# Fitting a nanobody to a helical Streptomyces protein

How does a binder grip a helical surface where nonpolar side chains lie among charged and polar ones? Covering the former releases ordered water, but burying the latter carries a cost unless they find new partners. Our target, a DUF6415 family natural product biosynthesis protein from an unclassified Streptomyces, poses this problem to a nanobody. Every structure and binding outcome here is computed rather than measured.

Target sequence: MLGLLRRWAWTALDSEAVLDDVATALDGMTPSEEAIGTFVRRLRGHLMQLVDIAVSTRVRQKSAYADILIQQARALRAEEMPGGHHRGVPHLRRTAWFVSELLDQLVALGSIEGAA

Starting nanobody: QVQLVESGGGLVQAGGSLRLSCAASGNIFSINAMGWYRQTPGSQRELVATISMTADTYAGNTNYVDSVKGRFTISGDNAKNTVYLQMSSLKPEDTAVYYCNLADFDYRRFRLYEYWGQGTQVTVSS

Co-folded model of the target and the binder:
Amino acid sequence: MLGLLRRWAWTALDSEAVLDDVATALDGMTPSEEAIGTFVRRLRGHLMQLVDIAVSTRVRQKSAYADILIQQARALRAEEMPGGHHRGVPHLRRTAWFVSELLDQLVALGSIEGAA
Amino acid sequence: QVQLVESGGGLVQAGGSLRLSCAASGNIFSINAMGWYRQTPGSQRELVATISMTADTYAGNTNYVDSVKGRFTISGDNAKNTVYLQMSSLKPEDTAVYYCNLADFDYRRFRLYEYWGQGTQVTVSS
Repeated sequence: MLGLLRRWAWTALDSEAVLDDVATALDGMTPSEEAIGTFVRRLRGHLMQLVDIAVSTRVRQKSAYADILIQQARALRAEEMPGGHHRGVPHLRRTAWFVSELLDQLVALGSIEGAA
Repeated sequence: QVQLVESGGGLVQAGGSLRLSCAASGNIFSINAMGWYRQTPGSQRELVATISMTADTYAGNTNYVDSVKGRFTISGDNAKNTVYLQMSSLKPEDTAVYYCNLADFDYRRFRLYEYWGQGTQVTVSS
């Protein structure tokens, strides 16, 4: 049961959607004030899914670089959701960067399929 | 720009102790991780221990490879940009070159810089 649940979570990752959201957030197009909260929540969801995969595959025991990413990803999640556009845009871009970097590390360390 | 200065290696008998130090010179960012890797001839460098060096609630977050848990302790002095590896109950299999590593994160530019020390030999005799 536990092993099946981990595989389900891992296979549920939509890496195309993750990459598309990262590209949108980092390409310099600023979301509207109305859209930014929803976008930040979506990127935080991607980030926590990647953290769950990283923990279940023991990535922290393999790389100091990945370990700092995981710790800082958790710190970012613990921050209050930004109110409004001024604080929201920097938070969105930071979140997207962590998603992108953690995804790259998980691929490189063999935790996510596509590490070939 | 940043240089890592390692010290504290040497020869020690099994069961003994050593304390490694690694000081980062230059300006480093408030979000960083430092750690120690080790390497024996013919093998890849492997992680030994890491610590996150921040001024917030994550100061002192540590991680260890299983083979050193309970014997090695990593700690940091944020004011000196220095980390220490206290190695106790040393075994001959701990013999290696130990490398300090810094992962220094420029949050504002979204750049990660990685630096390595020159290595210090630790030799544990039977």

Numbering runs sequentially along each chain, without an antibody scheme. Each step mutates the nanobody and compares it with the parent sequence, the best design so far.

## I31R/A33Q

What happens when I31R/A33Q puts two long, polar side chains into CDR1?

Prediction: The pair is computed to be unfavorable. Ile31 rests against target Ile68 and Gln72, and Ala33 also meets Ile68. The variant cannot be placed reliably, perhaps because polar groups make poor cover for an isoleucine.

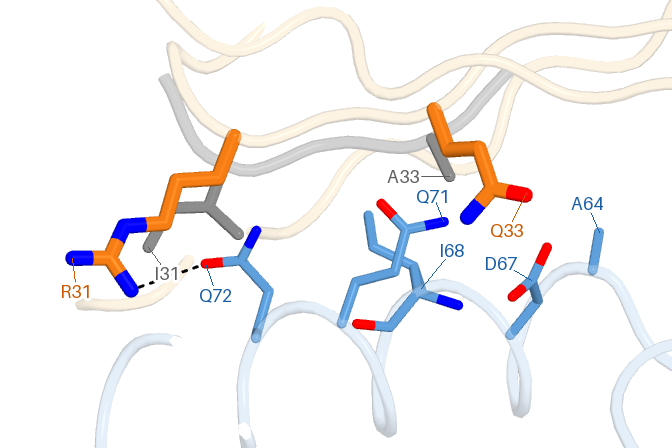
I31R/A33Q near target Asp67, Ile68, Gln71 and Gln72, with old side chains gray, new ones orange and target residues blue. Only one of the repeated predictions is pictured each time, with dashes for its possible hydrogen bonds; a bond that most other predictions lack is treated as absent in the text.

## I31G/Y58V

Suppose I31G/Y58V trims side chains in CDR1 and CDR2. What follows?

Prediction: Predicted affinity decreases. Glycine removes the side chain that meets target Ile68 and Gln72, while Tyr58 has no consistent contact to lose. Lost packing is plausible, but the pose is uncertain and either mutation could be responsible.

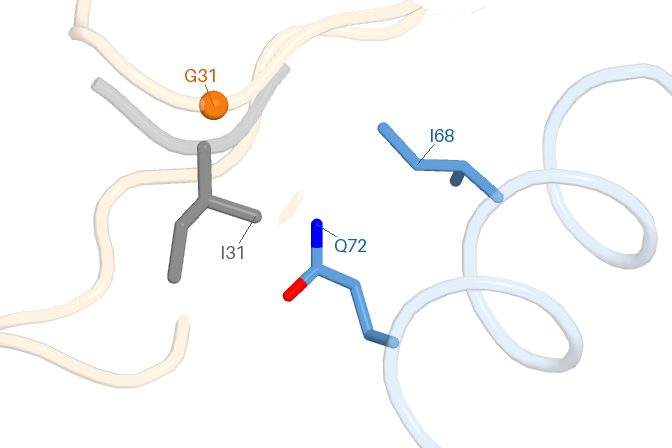
I31G beside target Ile68 and Gln72.

## A55D/F105L

How does A55D/F105L fare, with a charge added to CDR2 and a ring removed from CDR3?

Prediction: The predicted effect is positive. Phe105 lies against target Trp97 and Phe98, whereas leucine keeps Trp97 and meets Gln72. Position 55 makes no lasting contact either way. Leucine may fit this space better, though its effect is not isolated. Both mutations enter the parent sequence.

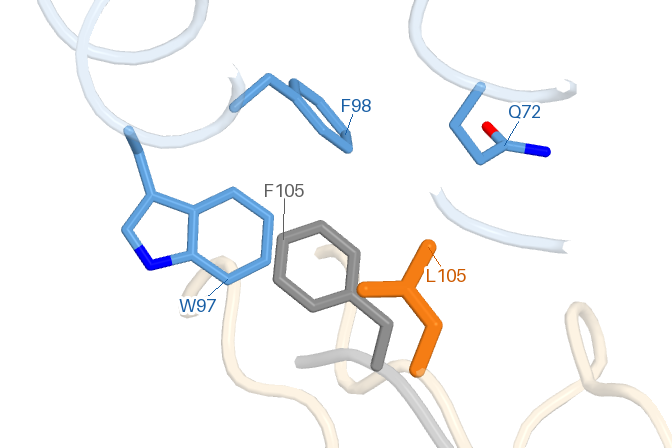
F105L with target Gln72, Trp97 and Phe98.

## F110G

What does F110G do to CDR3?

Prediction: It is predicted to impair binding. Phe110 leans on target Arg94 and Trp97, and its backbone hydrogen-bonds to Trp97. Glycine gives up the side-chain packing and may loosen the loop, which could explain why no dependable pose emerges.

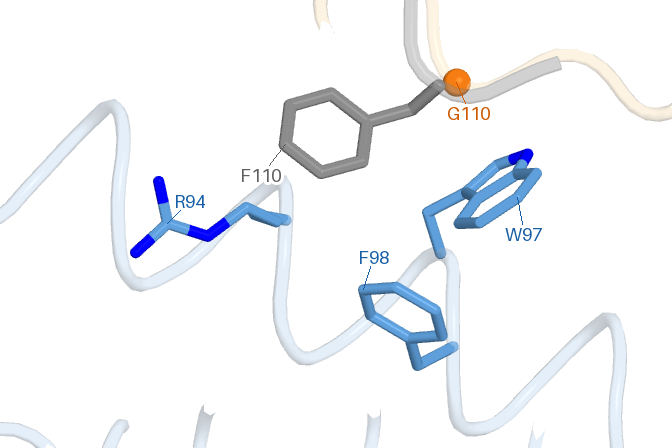
F110G, superimposed on the parent's pose, with target Arg94, Trp97 and Phe98.

## A103L/F110Q

And if A103L/F110Q enlarges one CDR3 residue and makes another polar?

Prediction: The calculation strongly disfavors it. Ala103 touches target Tyr65, and Phe110 covers Arg94 and Trp97. Leucine might crowd the first site, or glutamine might cover the second poorly. With the binding geometry unresolved, both remain guesses.

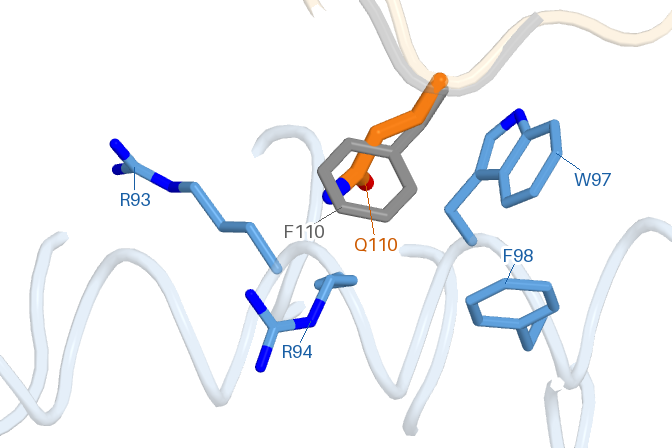
F110Q, overlaid on the parent's pose, among target Arg93, Arg94, Trp97 and Phe98.

## R111Y

What comes of R111Y, which trades a CDR3 charge for a ring?

Prediction: The predicted effect is negative. Arg111 only grazes target Trp97, and the tyrosine variant has no trustworthy placement. So faint a contact does not explain the loss.

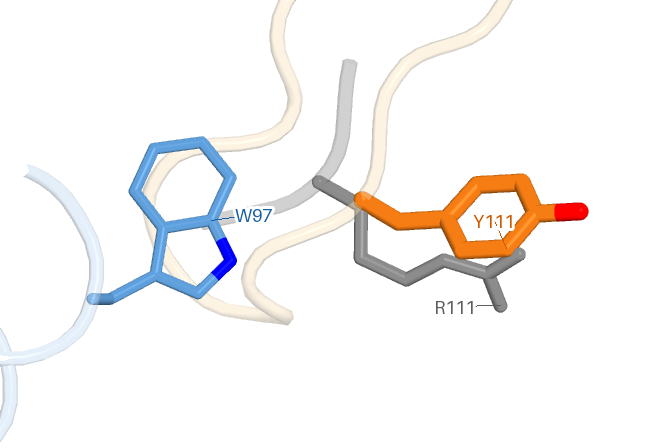
R111Y next to target Trp97.

## A103V

How does the interface respond to the two extra methyl groups of A103V?

Prediction: Predicted affinity increases. Alanine reaches only target Tyr65, but valine also meets Ala64 and Ile68. Framework residues gain contacts with target Gln61 and Asp67, while binder Leu112 loses Ile68. A compact branch seems to fill the space, where the longer leucine, tried only in a pair, may overfill it. Val103 is carried forward.

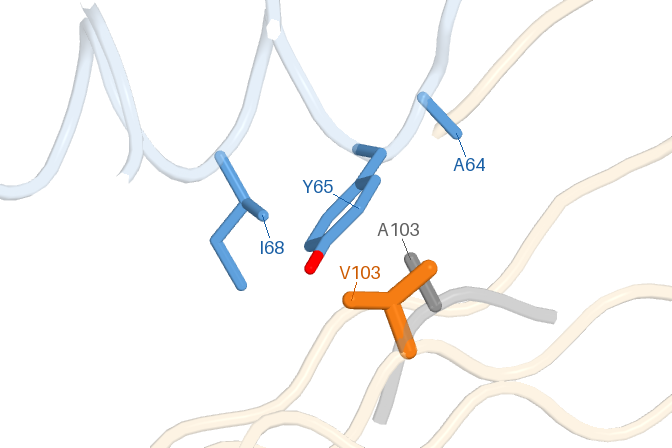
A103V against target Ala64, Tyr65 and Ile68.

## N32D/L112S

What about N32D/L112S, an acid in CDR1 and a small hydroxyl side chain in CDR3?

Prediction: This is computed to be highly unfavorable. Asn32 just brushes target Ile68, while Leu112 nestles against Tyr65, Leu69 and Trp97. The variant's pose is unreliable. Serine probably leaves that hydrophobic patch uncovered, though a charge near Ile68 could also contribute.

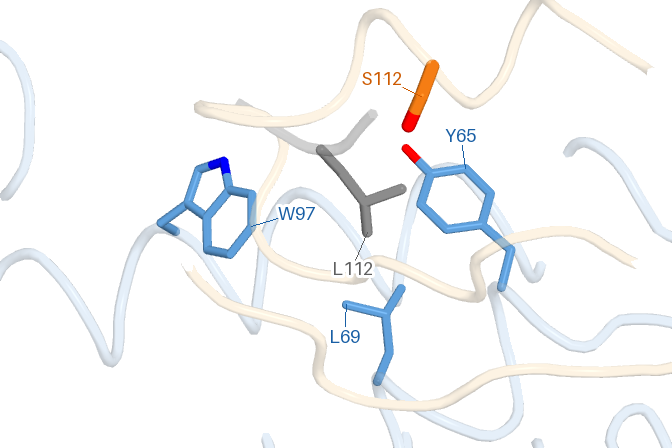
L112S, superimposed on the parent's pose, with target Tyr65, Leu69 and Trp97.

## M53N

Does M53N, a shorter and more polar residue in CDR2, change anything?

Prediction: Predicted affinity is essentially unchanged. Neither side chain engages the target consistently, which probably explains the tolerance. The parent sequence keeps methionine.

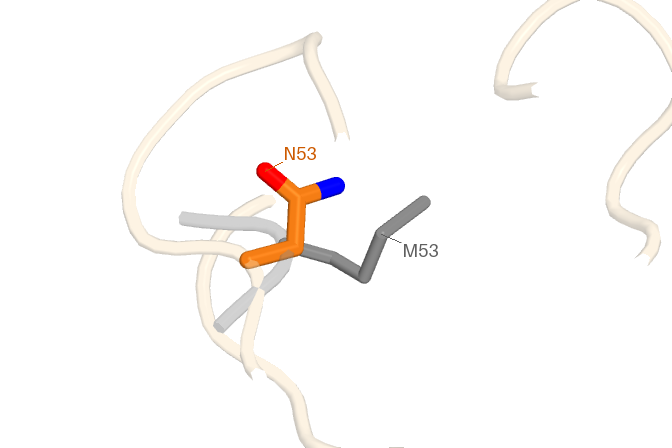
M53N, with no target residue close enough to draw.

## F110Y

What is the hydroxyl added by F110Y worth?

Prediction: The computed effect is about neutral. Tyrosine preserves the packing and backbone hydrogen bond with target Trp97 and also reaches Arg93. That extra contact brings no evident benefit, and phenylalanine stays.

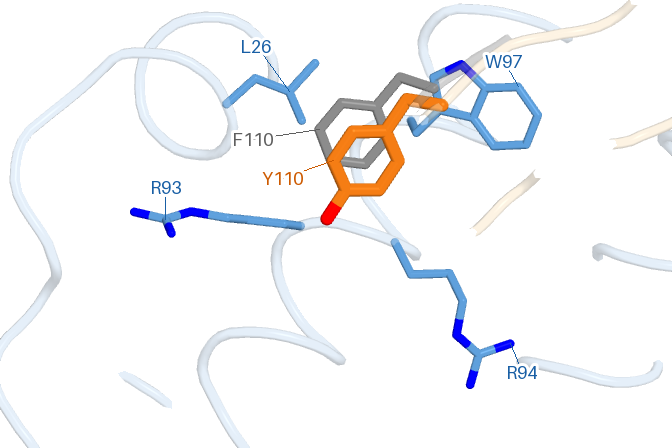
F110Y with target Leu26, Arg93, Arg94 and Trp97.

## M53N/F110V

What if the CDR2 asparagine comes with a CDR3 valine, as M53N/F110V?

Prediction: The combination is favored by the calculation. Val110 gives up the backbone hydrogen bond but sits against both target Arg94 and Trp97. Binder Ile31 and Leu105 gain contacts, and Tyr107 hydrogen-bonds to target Glu79, while some contacts with target Ser63, Ala64 and Asp67 disappear. Since M53N is neutral alone, valine is the likely cause, perhaps by letting the loop settle differently. Both are kept.

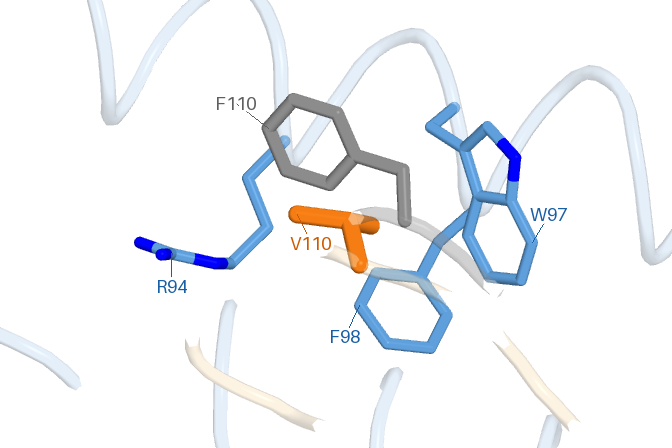
F110V, with the old binder overlaid on the new pose, beside target Arg94, Trp97 and Phe98.

## V110W/R111K

How does CDR3 take a large ring and a different base, V110W/R111K?

Prediction: Predicted affinity decreases sharply. Trp110 keeps target Arg94 but exchanges Trp97 for Phe98. Lys111 skims Trp97, where arginine has no stable contact. Binder Tyr107 loses target Glu79 and Arg94, and binder Glu114 loses target Tyr65. The bulky ring may displace the loop, although lysine's share is unknown.

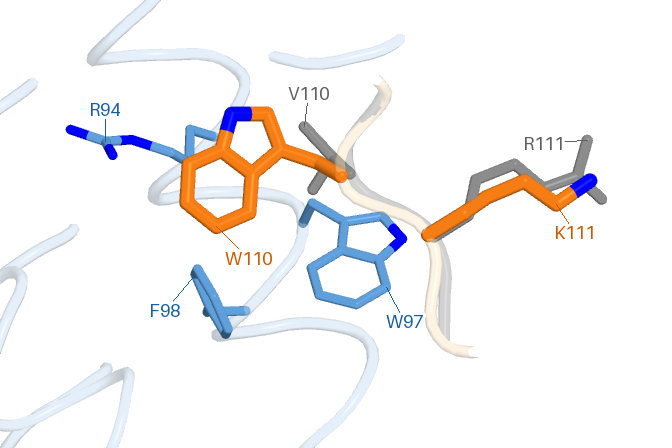
V110W/R111K near target Arg94, Trp97 and Phe98.

## Y107F/V110A

What happens when Y107F/V110A removes a hydroxyl and two methyl groups?

Prediction: The pair is disfavored by the calculation. Phe107 lies against target Arg94 and Phe98 but lacks tyrosine's hydrogen bonds to Glu79 and Arg94. Ala110 keeps Trp97 and gains a backbone hydrogen bond to it, yet no longer reaches Arg94. Either loss could matter, and new contacts from binder Leu47 and Leu105 apparently do not compensate.

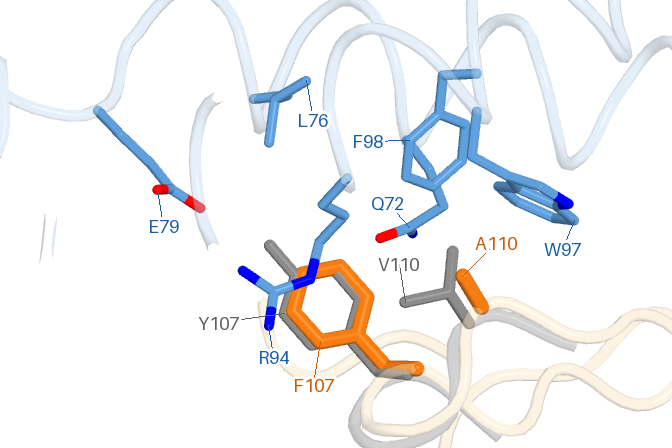
Y107F/V110A with target Gln72, Glu79, Arg94, Trp97 and Phe98.

## N32Q/Y107R

Where does N32Q/Y107R lead, with a longer amide in CDR1 and another arginine in CDR3?

Prediction: It is predicted to improve binding. Gln32 settles against target Ile68, which asparagine only brushes. Arg107 gives up tyrosine's bonds to target Glu79 and Arg94 and finds no regular partner, so those bonds appear dispensable. The pose shifts: binder Arg111 now meets target Trp97, while Ile31 leaves Ile68 and Gln72. Neither mutation can take sole credit, and both join the parent sequence.

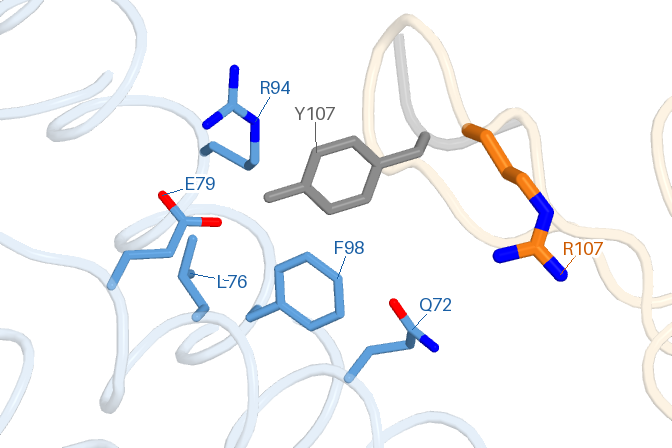
Y107R near target Gln72, Leu76, Glu79, Arg94 and Phe98.

## V110D/R111Y

What results when V110D/R111Y puts an acid and a ring side by side?

Prediction: This is computed to be unfavorable. Val110 covers target Arg94 and Phe98. Aspartate forms a salt bridge with Arg94 but loses Phe98 and approaches the like charge of Glu79, which may outweigh the gain. Tyr111 retains the Trp97 contact, but it is disfavored alone in an earlier parent and may share the blame.

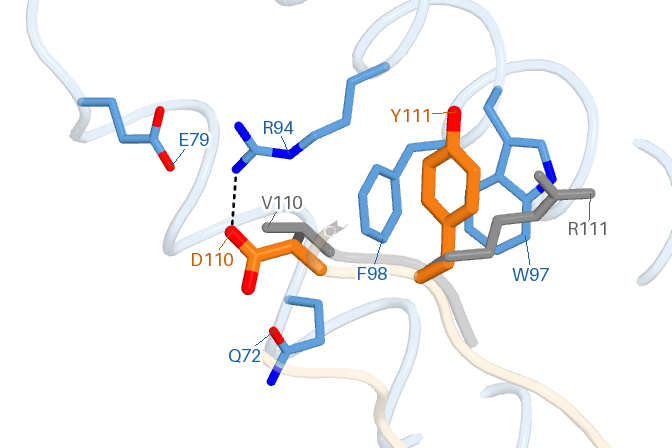
V110D/R111Y with target Glu79, Arg94, Trp97 and Phe98.

## What this target wants

The best design carries N32Q/M53N/A55D/A103V/F105L/Y107R/F110V. It is predicted to bind far better than the starting nanobody, with a confidently modelled interface.

Final nanobody: QVQLVESGGGLVQAGGSLRLSCAASGNIFSIQAMGWYRQTPGSQRELVATISNTDDTYAGNTNYVDSVKGRFTISGDNAKNTVYLQMSSLKPEDTAVYYCNLVDLDRRRVRLYEYWGQGTQVTVSS

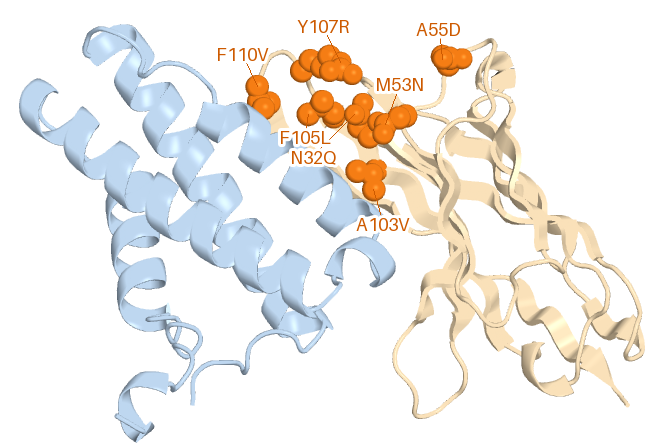
The whole final complex, with the target pale blue, the binder pale orange and side chains that differ from the start as orange spheres.

The predictions favor moderately sized aliphatic side chains in CDR3. Val103 fits against target Ala64, Tyr65 and Ile68, Leu112 covers Tyr65, Ile68 and Leu69, and Leu105 meets Gln72. Against target Arg94 and Phe98, position 110 does best with valine, while phenylalanine and tyrosine perform about equally.

Longer polar residues complete the modelled interface. Binder Gln32 lies on target Ile68, Arg111 on Trp97 and Glu114 on Tyr65, and the backbone of Arg109 hydrogen-bonds to Arg94. Binder Tyr37, Leu47 and Thr50 hold the region around target Lys62 and Ala64.

The calculations argue against glycine at 110 and tyrosine at 111. Less directly, since the evidence comes from paired mutations, they discourage serine at 112, leucine at 103, and alanine, glutamine, aspartate or tryptophan at 110. Overall, they favor a close nonpolar fit over added bulk or a salt bridge placed beside a like charge.